Scientist: The target is large ribosomal subunit protein uL14c, with this sequence: MIQPQSFLNVADNTGARKLMCIRVLNSSRKQTASLGDIILGVVKEAIPNMSVKKSEIVRAVIIRTSKSTRRAKHGGMSIRFDENAAVLINKEGLPRGTRIFGPVARELRDKHFLKILSLASEVV

The starting design is a 74-residue minibinder: DDDEDEDDDNGGRRVRIEMDNGEYPVRRLREARRFLRRIVSSARDERIEYEADRDYLEFTFEGETFTFVIVVEQ

The predicted pose of the binder on its target:
């Protein structure tokens, strides 16, 4: 579960490597976010001379979490990943990069992140 | 460097950061203040307009205003 001060790896080719969550943007009164939720974050590590730079404030969608997420279709079946990861998006919810690294949680389809899913090599 | 065994319970008081769309608890007052300072540092580096105090931060990003207030309760 992601909340302010949580750190996430960036799984796209924008140049950002790590970001720190500073705000959960959609719907959550408790400022906790899970798969498919949008956060506001600060880039803490970035590759020099690319489109996204260190200290930049960005929007991102969570594509992987290390905490288990229950999937109601299978009566409590759960999924979890070995990391917390996010993809940078613009205000319209579209990815800022052109490639997405690693698997993307299926929950993003339910949240209508179709372009992100199309760039993913695997949806789990 | 004074973050070791400092009073974890803030003298028995609870700390949270309130926002315009929610809130989250923080264990230590110093942690909450550090969090705001880290955001302020980024806003300054990126020349984002902000207003800040030790327990308060407001900045505007892409036409939206984001407010953070540290609240200490007994």
């Amino acid at each position: 579960m992601i909340q302010p001060q949580s750190f996430l790896n960036v799984a796209d080719n924008t140049g950002a490597r790590k970001l720190m969550c500073i705000r959960v943007l959609n719907s959550s009164r408790k400022q906790t976010a899970s798969l498919g939720d949008i956060i506001l974050g600060v880039v803490k590590e970035a590759i020099p001379n690319m489109s996204v730079k260190k200290s930049e404030i960005v929007r991102a969608v969570i594509i992987r979490t290390s905490k288990s997420t229950r999937r109601a279709k299978h009566g409590g079946m759960s999924i979890r990943f070995d990391e917390n990861a996010a993809v940078l998006i613009n205000k319209e919810g579209l990815p800022r990069g052109t490639r997405i690294f690693g698997p993307v949680a299926r929950e993003l389809r339910d949240k209508h992140f179709l372009k992100i899913l199309s760039l993913a090599s695997e949806v789990v | 460097d004074d973050d070791e065994d400092e009073d974890d319970d803030n003298g028995g008081r609870r700390v949270r950061i309130e926002m315009d769309n929610g809130e989250y608890p923080v264990r230590r007052l110093r942690e909450a203040r550090r969090f705001l300072r880290r955001i302020v540092s980024s806003a300054r580096d990126e020349r984002i307009e902000y207003e800040a105090d030790r327990d308060y931060l407001e900045f505007t990003f892409e036409g939206e205003t984001f407010t953070f207030v540290i609240v200490v309760e007994q």

Where does it sit?

Colleague: On a patch of target strands and loops, where hydrophobic Met20, Ile22, Leu40 and Ile57 lie alongside basic Arg23, Lys44 and Arg59. The binder meets it with a helix, several strands and their loops. Every structure here, and every gain, loss or lack of change, is a computational estimate rather than a measurement.

Scientist: The first trial is Tyr24Phe, in the binder's second strand, where the tyrosine rests against target Pro4. What happens?

Colleague: Predicted binding is stronger, and this becomes the working design. Phenylalanine keeps the Pro4 contact, though binder Met19 loses its own. The ring probably suffices against the nonpolar proline, but the contacts don't explain the gain.

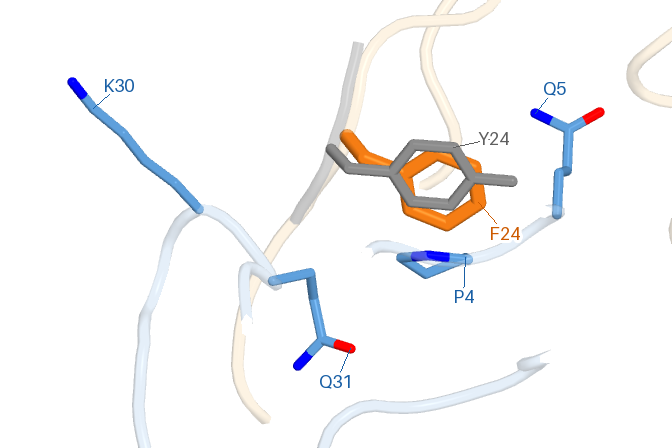
Tyr24Phe near target Pro4, Gln5, Lys30 and Gln31, with the old side chain gray, the new one orange and target residues blue. Dashes in these pictures mark polar contacts in a single prediction; the text follows the consensus of the predictions, so the two can differ.

Scientist: Binder Glu62, in a loop, forms a salt bridge with target Arg59 and a backbone hydrogen bond to target Lys91. What about Glu62Ile?

Colleague: It is strongly disfavored by the calculation, and the binder can't be placed reliably. A plausible cause is that isoleucine offers the arginine no polar partner.

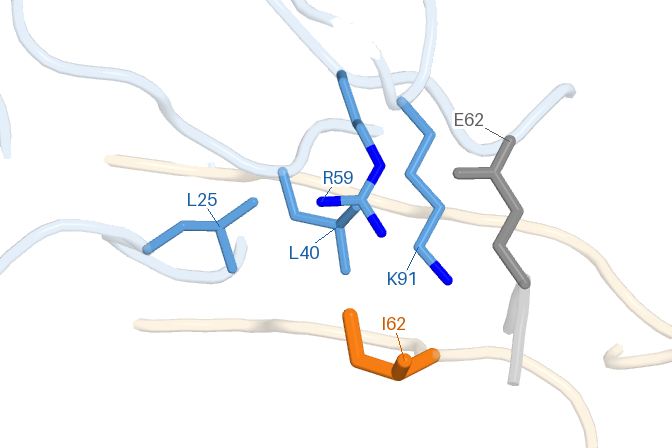
Glu62Ile overlaid on the earlier design's pose, with target Leu25, Leu40, Arg59 and Lys91.

Scientist: Glu64, in the binder's fifth strand, also pairs with target Arg59. How does Glu64Tyr fare?

Colleague: Predicted binding is much weaker, with no dependable model of the complex. A bulky, neutral ring may be a poor replacement for a carboxylate beside that arginine.

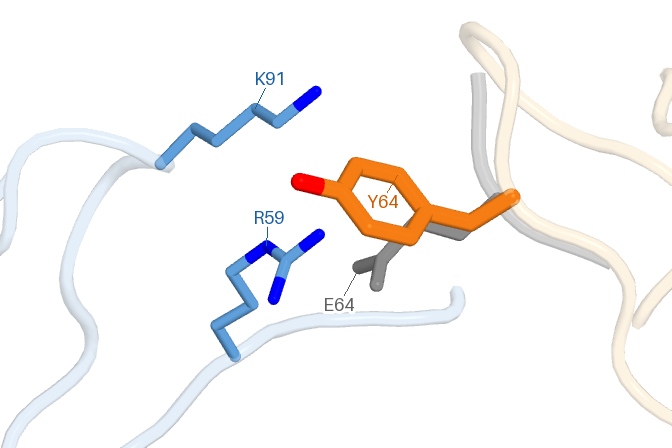
Glu64Tyr overlaid on the earlier design's pose, with target Arg59 and Lys91.

Scientist: On the binder's helix, Arg38 lies against target Met20 and close to target Lys44. What does Arg38Gln do?

Colleague: It is predicted to improve binding and joins the working design. Glutamine still touches Met20, and being neutral, it probably relieves repulsion from Lys44.

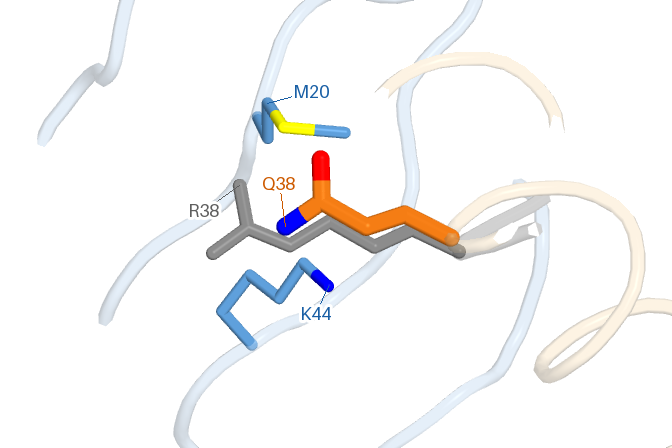
Arg38Gln with target Met20 and Lys44.

Scientist: Farther along that helix, Glu46 forms a salt bridge with target Lys53 and touches target Ser55 and Glu56. And Glu46Arg?

Colleague: That is predicted to be very harmful. Arginine touches the same residues and hydrogen-bonds to the backbone of target Lys54, but contacts shift elsewhere: binder Asn21 and Glu23 lose their respective hydrogen bonds to target Gln31 and Arg29, while others form. A long, positive side chain among lysines may push the binder into a poorer fit.

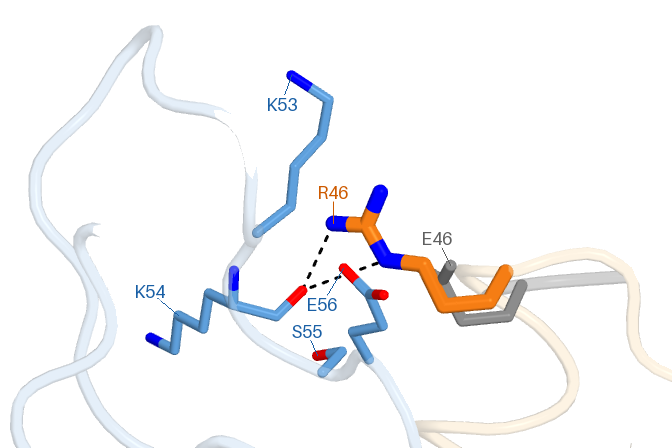
Glu46Arg with target Lys53, Lys54, Ser55 and Glu56.

Scientist: The working design has Gln38 against target Met20. What comes of Gln38Ile?

Colleague: Predicted binding is about the same, so glutamine stays. Isoleucine also contacts Met20. The similar showing of polar and nonpolar residues suggests that what matters is removing the positive charge.

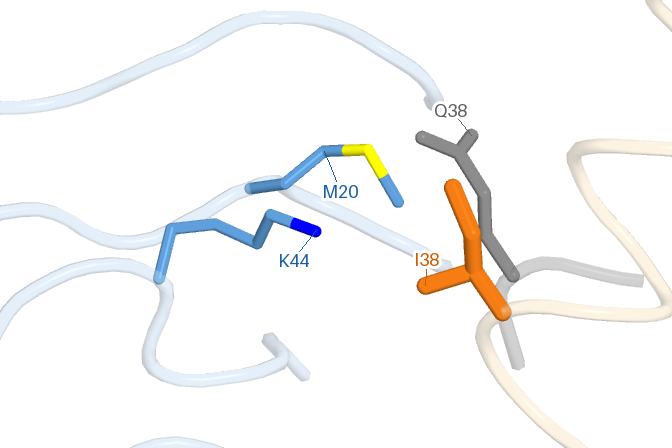
Gln38Ile with target Met20 and Lys44.

Scientist: Phe66, in the binder's fifth strand, nestles against target Arg23, Leu25 and Leu40. What about Phe66Arg?

Colleague: It is predicted to impair binding. Arginine retains only the Arg23 contact and brings positive charge near target Arg23 and Arg59. Binder Phe59 also loses target Leu40, and binder Glu64 loses its salt bridge. Repulsion and reduced hydrophobic packing probably both contribute.

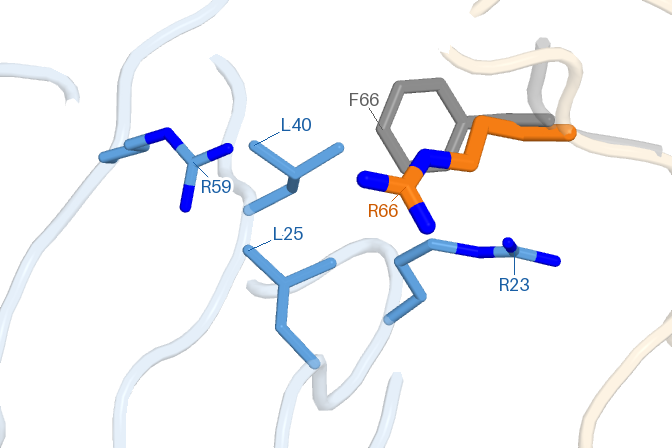
Phe66Arg with target Arg23, Leu25, Leu40 and Arg59.

Scientist: Val26, in a binder loop, only grazes target Gln5. How does Val26Tyr do?

Colleague: The calculation disfavors it. Yet tyrosine hydrogen-bonds to Gln5, binder Asn21 gains a bond to target Arg23, and binder Phe24 reaches target Gln3. These added contacts leave the decline unexplained.

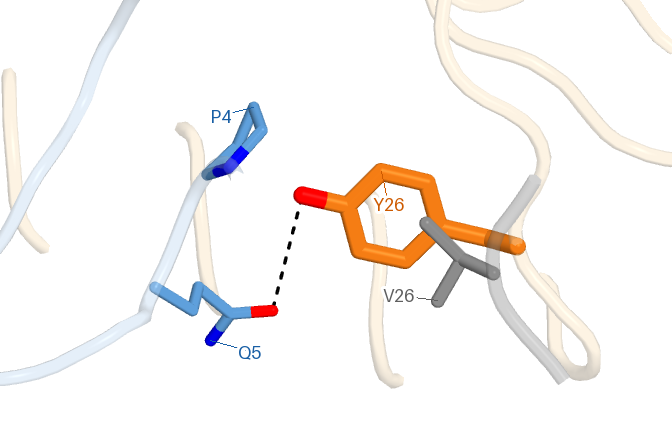
Val26Tyr with target Pro4 and Gln5.

Scientist: Glu23, in the binder's second strand, holds target Arg29 through a salt bridge and a hydrogen bond between backbones. What follows from Glu23Ser?

Colleague: It is predicted to be harmless, though it isn't carried forward. Serine only brushes target Arg29 and Gln31, while binder Asn21 gains contact with target Arg23. The Arg29 pairing appears dispensable.

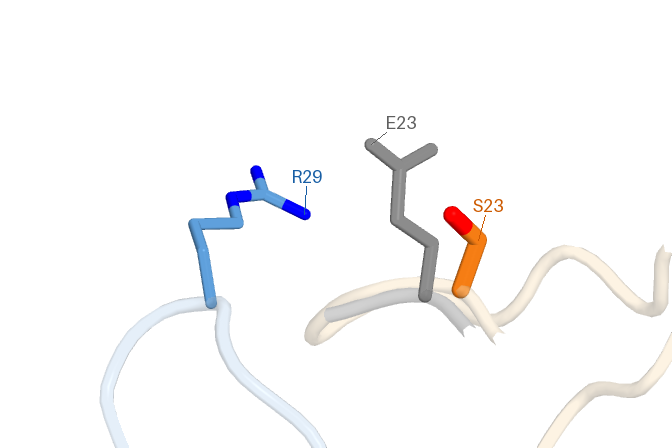
Glu23Ser with target Arg29.

Scientist: Back to binder Glu46, beside target Lys53, Ser55 and Glu56. What if Glu46Gly removes the side chain?

Colleague: Predicted binding hardly changes, and glutamate stays. Glycine makes no lasting target contact, so the glutamate's interactions seem to add little net benefit.

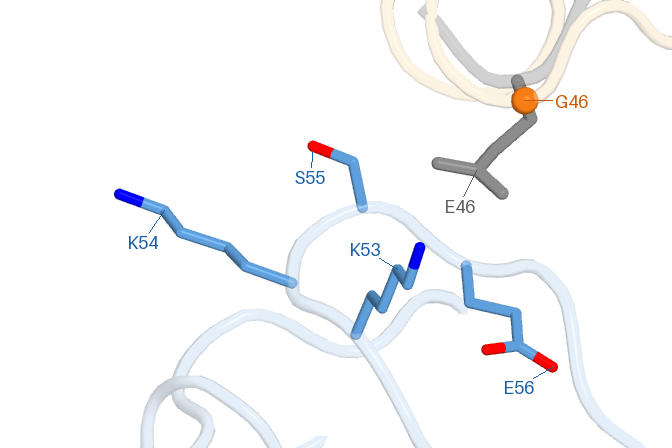
Glu46Gly with target Lys53, Lys54, Ser55 and Glu56.

Scientist: And Glu46Asn, replacing that partner of target Lys53 with a short amide?

Colleague: The calculation is indifferent, so the working design stands. Asparagine hydrogen-bonds to the backbone of target Ser55, and again the salt bridge looks optional.

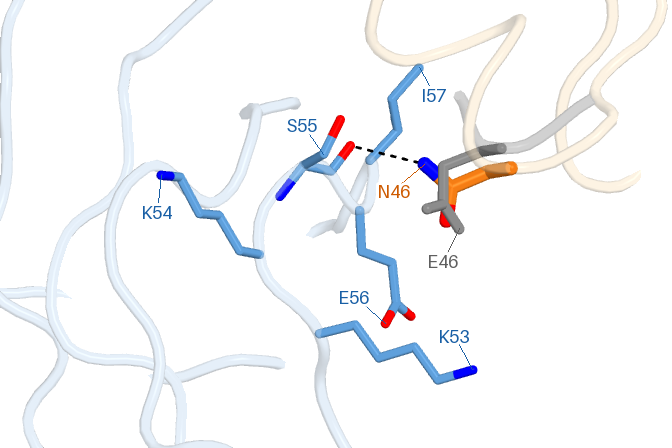
Glu46Asn with target Lys53 through Ile57.

Scientist: What does Val26Asn do at the binder loop position that skims target Gln5?

Colleague: Predicted binding is far weaker, and no trustworthy pose emerges. Since tyrosine also does poorly, valine may support the loop's own shape, though the target contacts can't establish that.

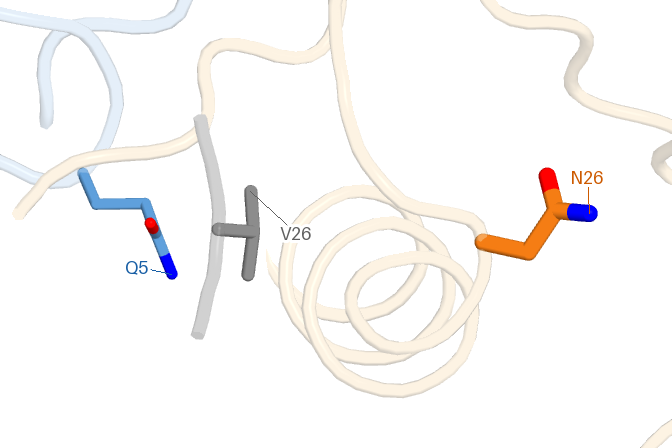
Val26Asn overlaid on the earlier design's pose, with target Gln5.

Scientist: Binder Glu64 still has its salt bridge to target Arg59. What about Glu64Trp?

Colleague: That substitution is predicted to be harmful. Tryptophan finds no stable contact, and backbone hydrogen bonds disappear between binder Glu62 and target Lys91, and between binder Thr67 and target Arg23. Taken with tyrosine, this suggests that a large ring here disturbs its surroundings besides removing the charge.

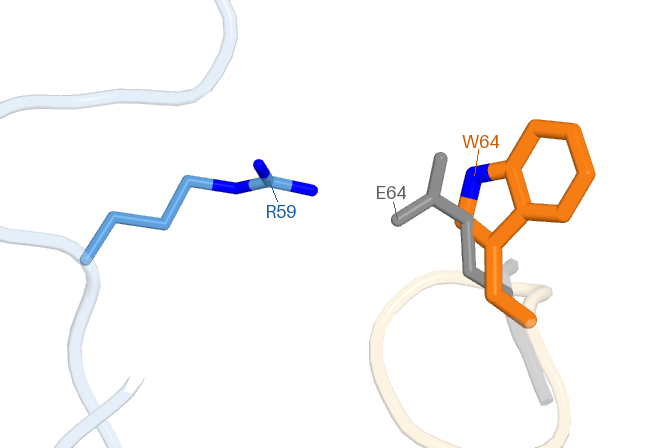
Glu64Trp with target Arg59.

Scientist: Ser42, on the binder's helix, sits against target Val42. How does Ser42Ala compare?

Colleague: It is predicted to be neutral, and serine is retained. Alanine touches target Val42 and Ser55, and binder Asp45 also settles against Ser55. Either small side chain seems to fit.

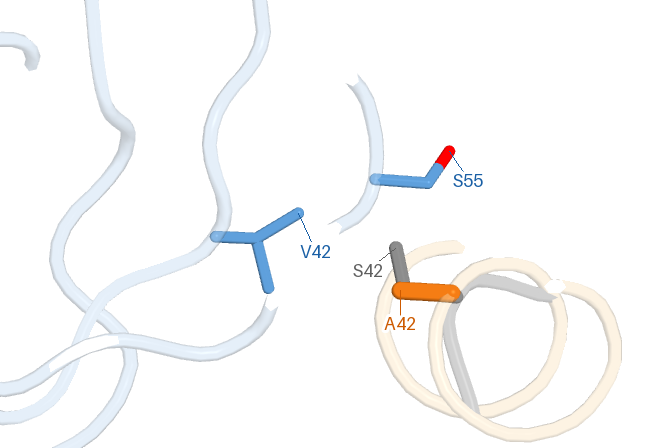
Ser42Ala with target Val42 and Ser55.

Scientist: Binder Glu62 engages target Arg59 and Lys91. What happens with Glu62Gln?

Colleague: Predicted binding is essentially unchanged, so glutamate remains. Glutamine hydrogen-bonds to Arg59 and keeps the backbone bond to Lys91, while binder Glu31 gains a bond to target Gln5. Set beside isoleucine, this suggests the position needs a polar partner for Arg59, charged or not.

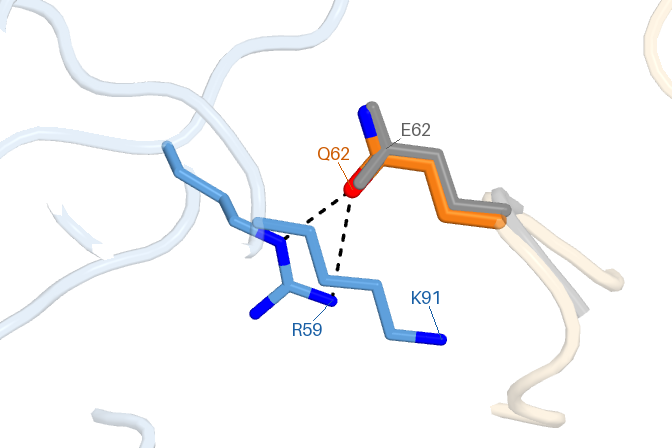
Glu62Gln with target Arg59 and Lys91.

Scientist: And Glu46Ile, where the binder's glutamate meets target Lys53, Ser55 and Glu56?

Colleague: It is predicted to impair binding severely. Isoleucine has no persistent target contact, binder Asp45 loses its hydrogen bond to target Ser55, and binder Ile48 leaves target Ile57. Because glycine and asparagine are tolerated, the likelier culprit is branched, nonpolar bulk unsettling these neighbors, rather than the missing salt bridge.

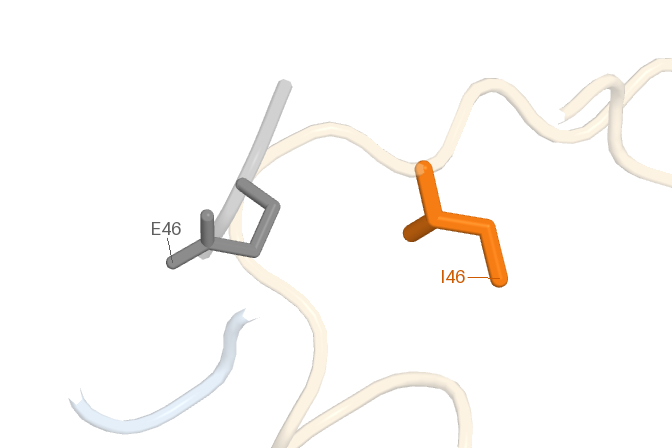
Glu46Ile, with the old binder overlaid on the new pose and no target residue near enough to draw.

Scientist: Phe68, in the binder's fifth strand, makes only glancing contact with target Ile22 and Arg23. What does Phe68Tyr do?

Colleague: It is favored by the calculation and enters the working design. Tyrosine hydrogen-bonds to the Ile22 backbone and to Arg23, and lies against that arginine, which also gains a bond from binder Asn21. The added hydroxyl probably anchors a loosely engaged ring to polar groups already within reach.

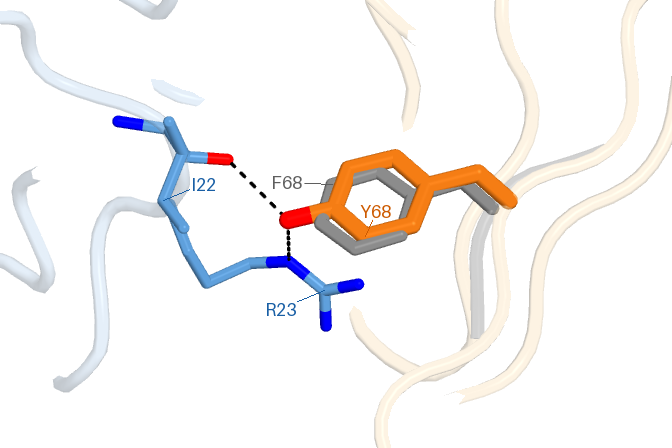
Phe68Tyr with target Ile22 and Arg23.

Scientist: What about the same substitution nearby, Phe66Tyr, where the binder's ring touches target Arg23, Leu25 and Leu40?

Colleague: Predicted binding stays about level, and phenylalanine is kept. Tyrosine holds Arg23 and Leu40 but not Leu25, so either ring seems adequate. Binder Glu64 also loses its salt bridge to target Arg59, suggesting that this loss alone doesn't explain the aromatic results at position 64.

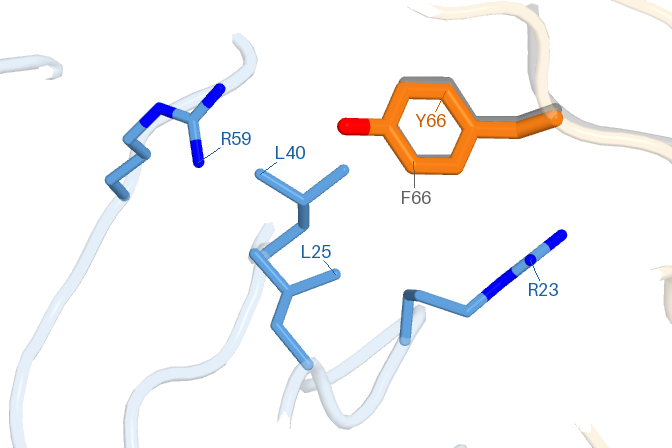
Phe66Tyr with target Arg23, Leu25, Leu40 and Arg59.

Scientist: Which design ranks best overall?

Colleague: The one combining Tyr24Phe, Arg38Gln and Phe68Tyr. Its predicted binding is much stronger than the starting design's, and its interface is modelled with confidence. Its sequence is: DDDEDEDDDNGGRRVRIEMDNGEFPVRRLREARRFLRQIVSSARDERIEYEADRDYLEFTFEGETFTYVIVVEQ

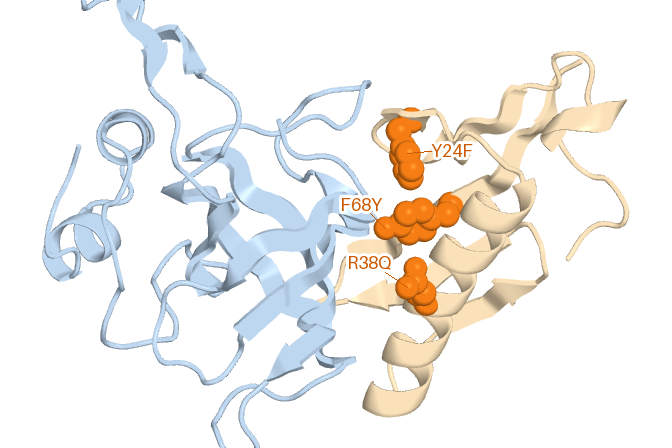
The whole final complex, with the target pale blue, the binder pale orange, and the side chains from Tyr24Phe, Arg38Gln and Phe68Tyr as orange spheres.

Scientist: So what does this target want from a binder?

Colleague: The predictions favor a hydrophobic center with polar partners for the surrounding arginines. In the model, binder Phe35 and Ile39 cover target Ile22, while binder Ile48, Phe59 and Phe61 cover the patch around target Leu40 and Ile57, although no trial varies them. Around target Arg23, which binder Asp20 and Asn21 also engage, the calculation favors tyrosine at binder position 68 and an aromatic ring at 66. Facing target Arg59, it favors glutamate or glutamine at binder position 62 and glutamate at 64.

Elsewhere on the binder, it prefers phenylalanine to tyrosine at 24, valine at 26, and an uncharged residue at 38, near target Lys44. It accepts serine or alanine at 42, and the salt bridges from 23 and 46 look optional. It disfavors arginine at 38, 46 and 66, all near the target's positive charges, as well as isoleucine at 46 or 62, large rings at 64, and tyrosine or asparagine at 26.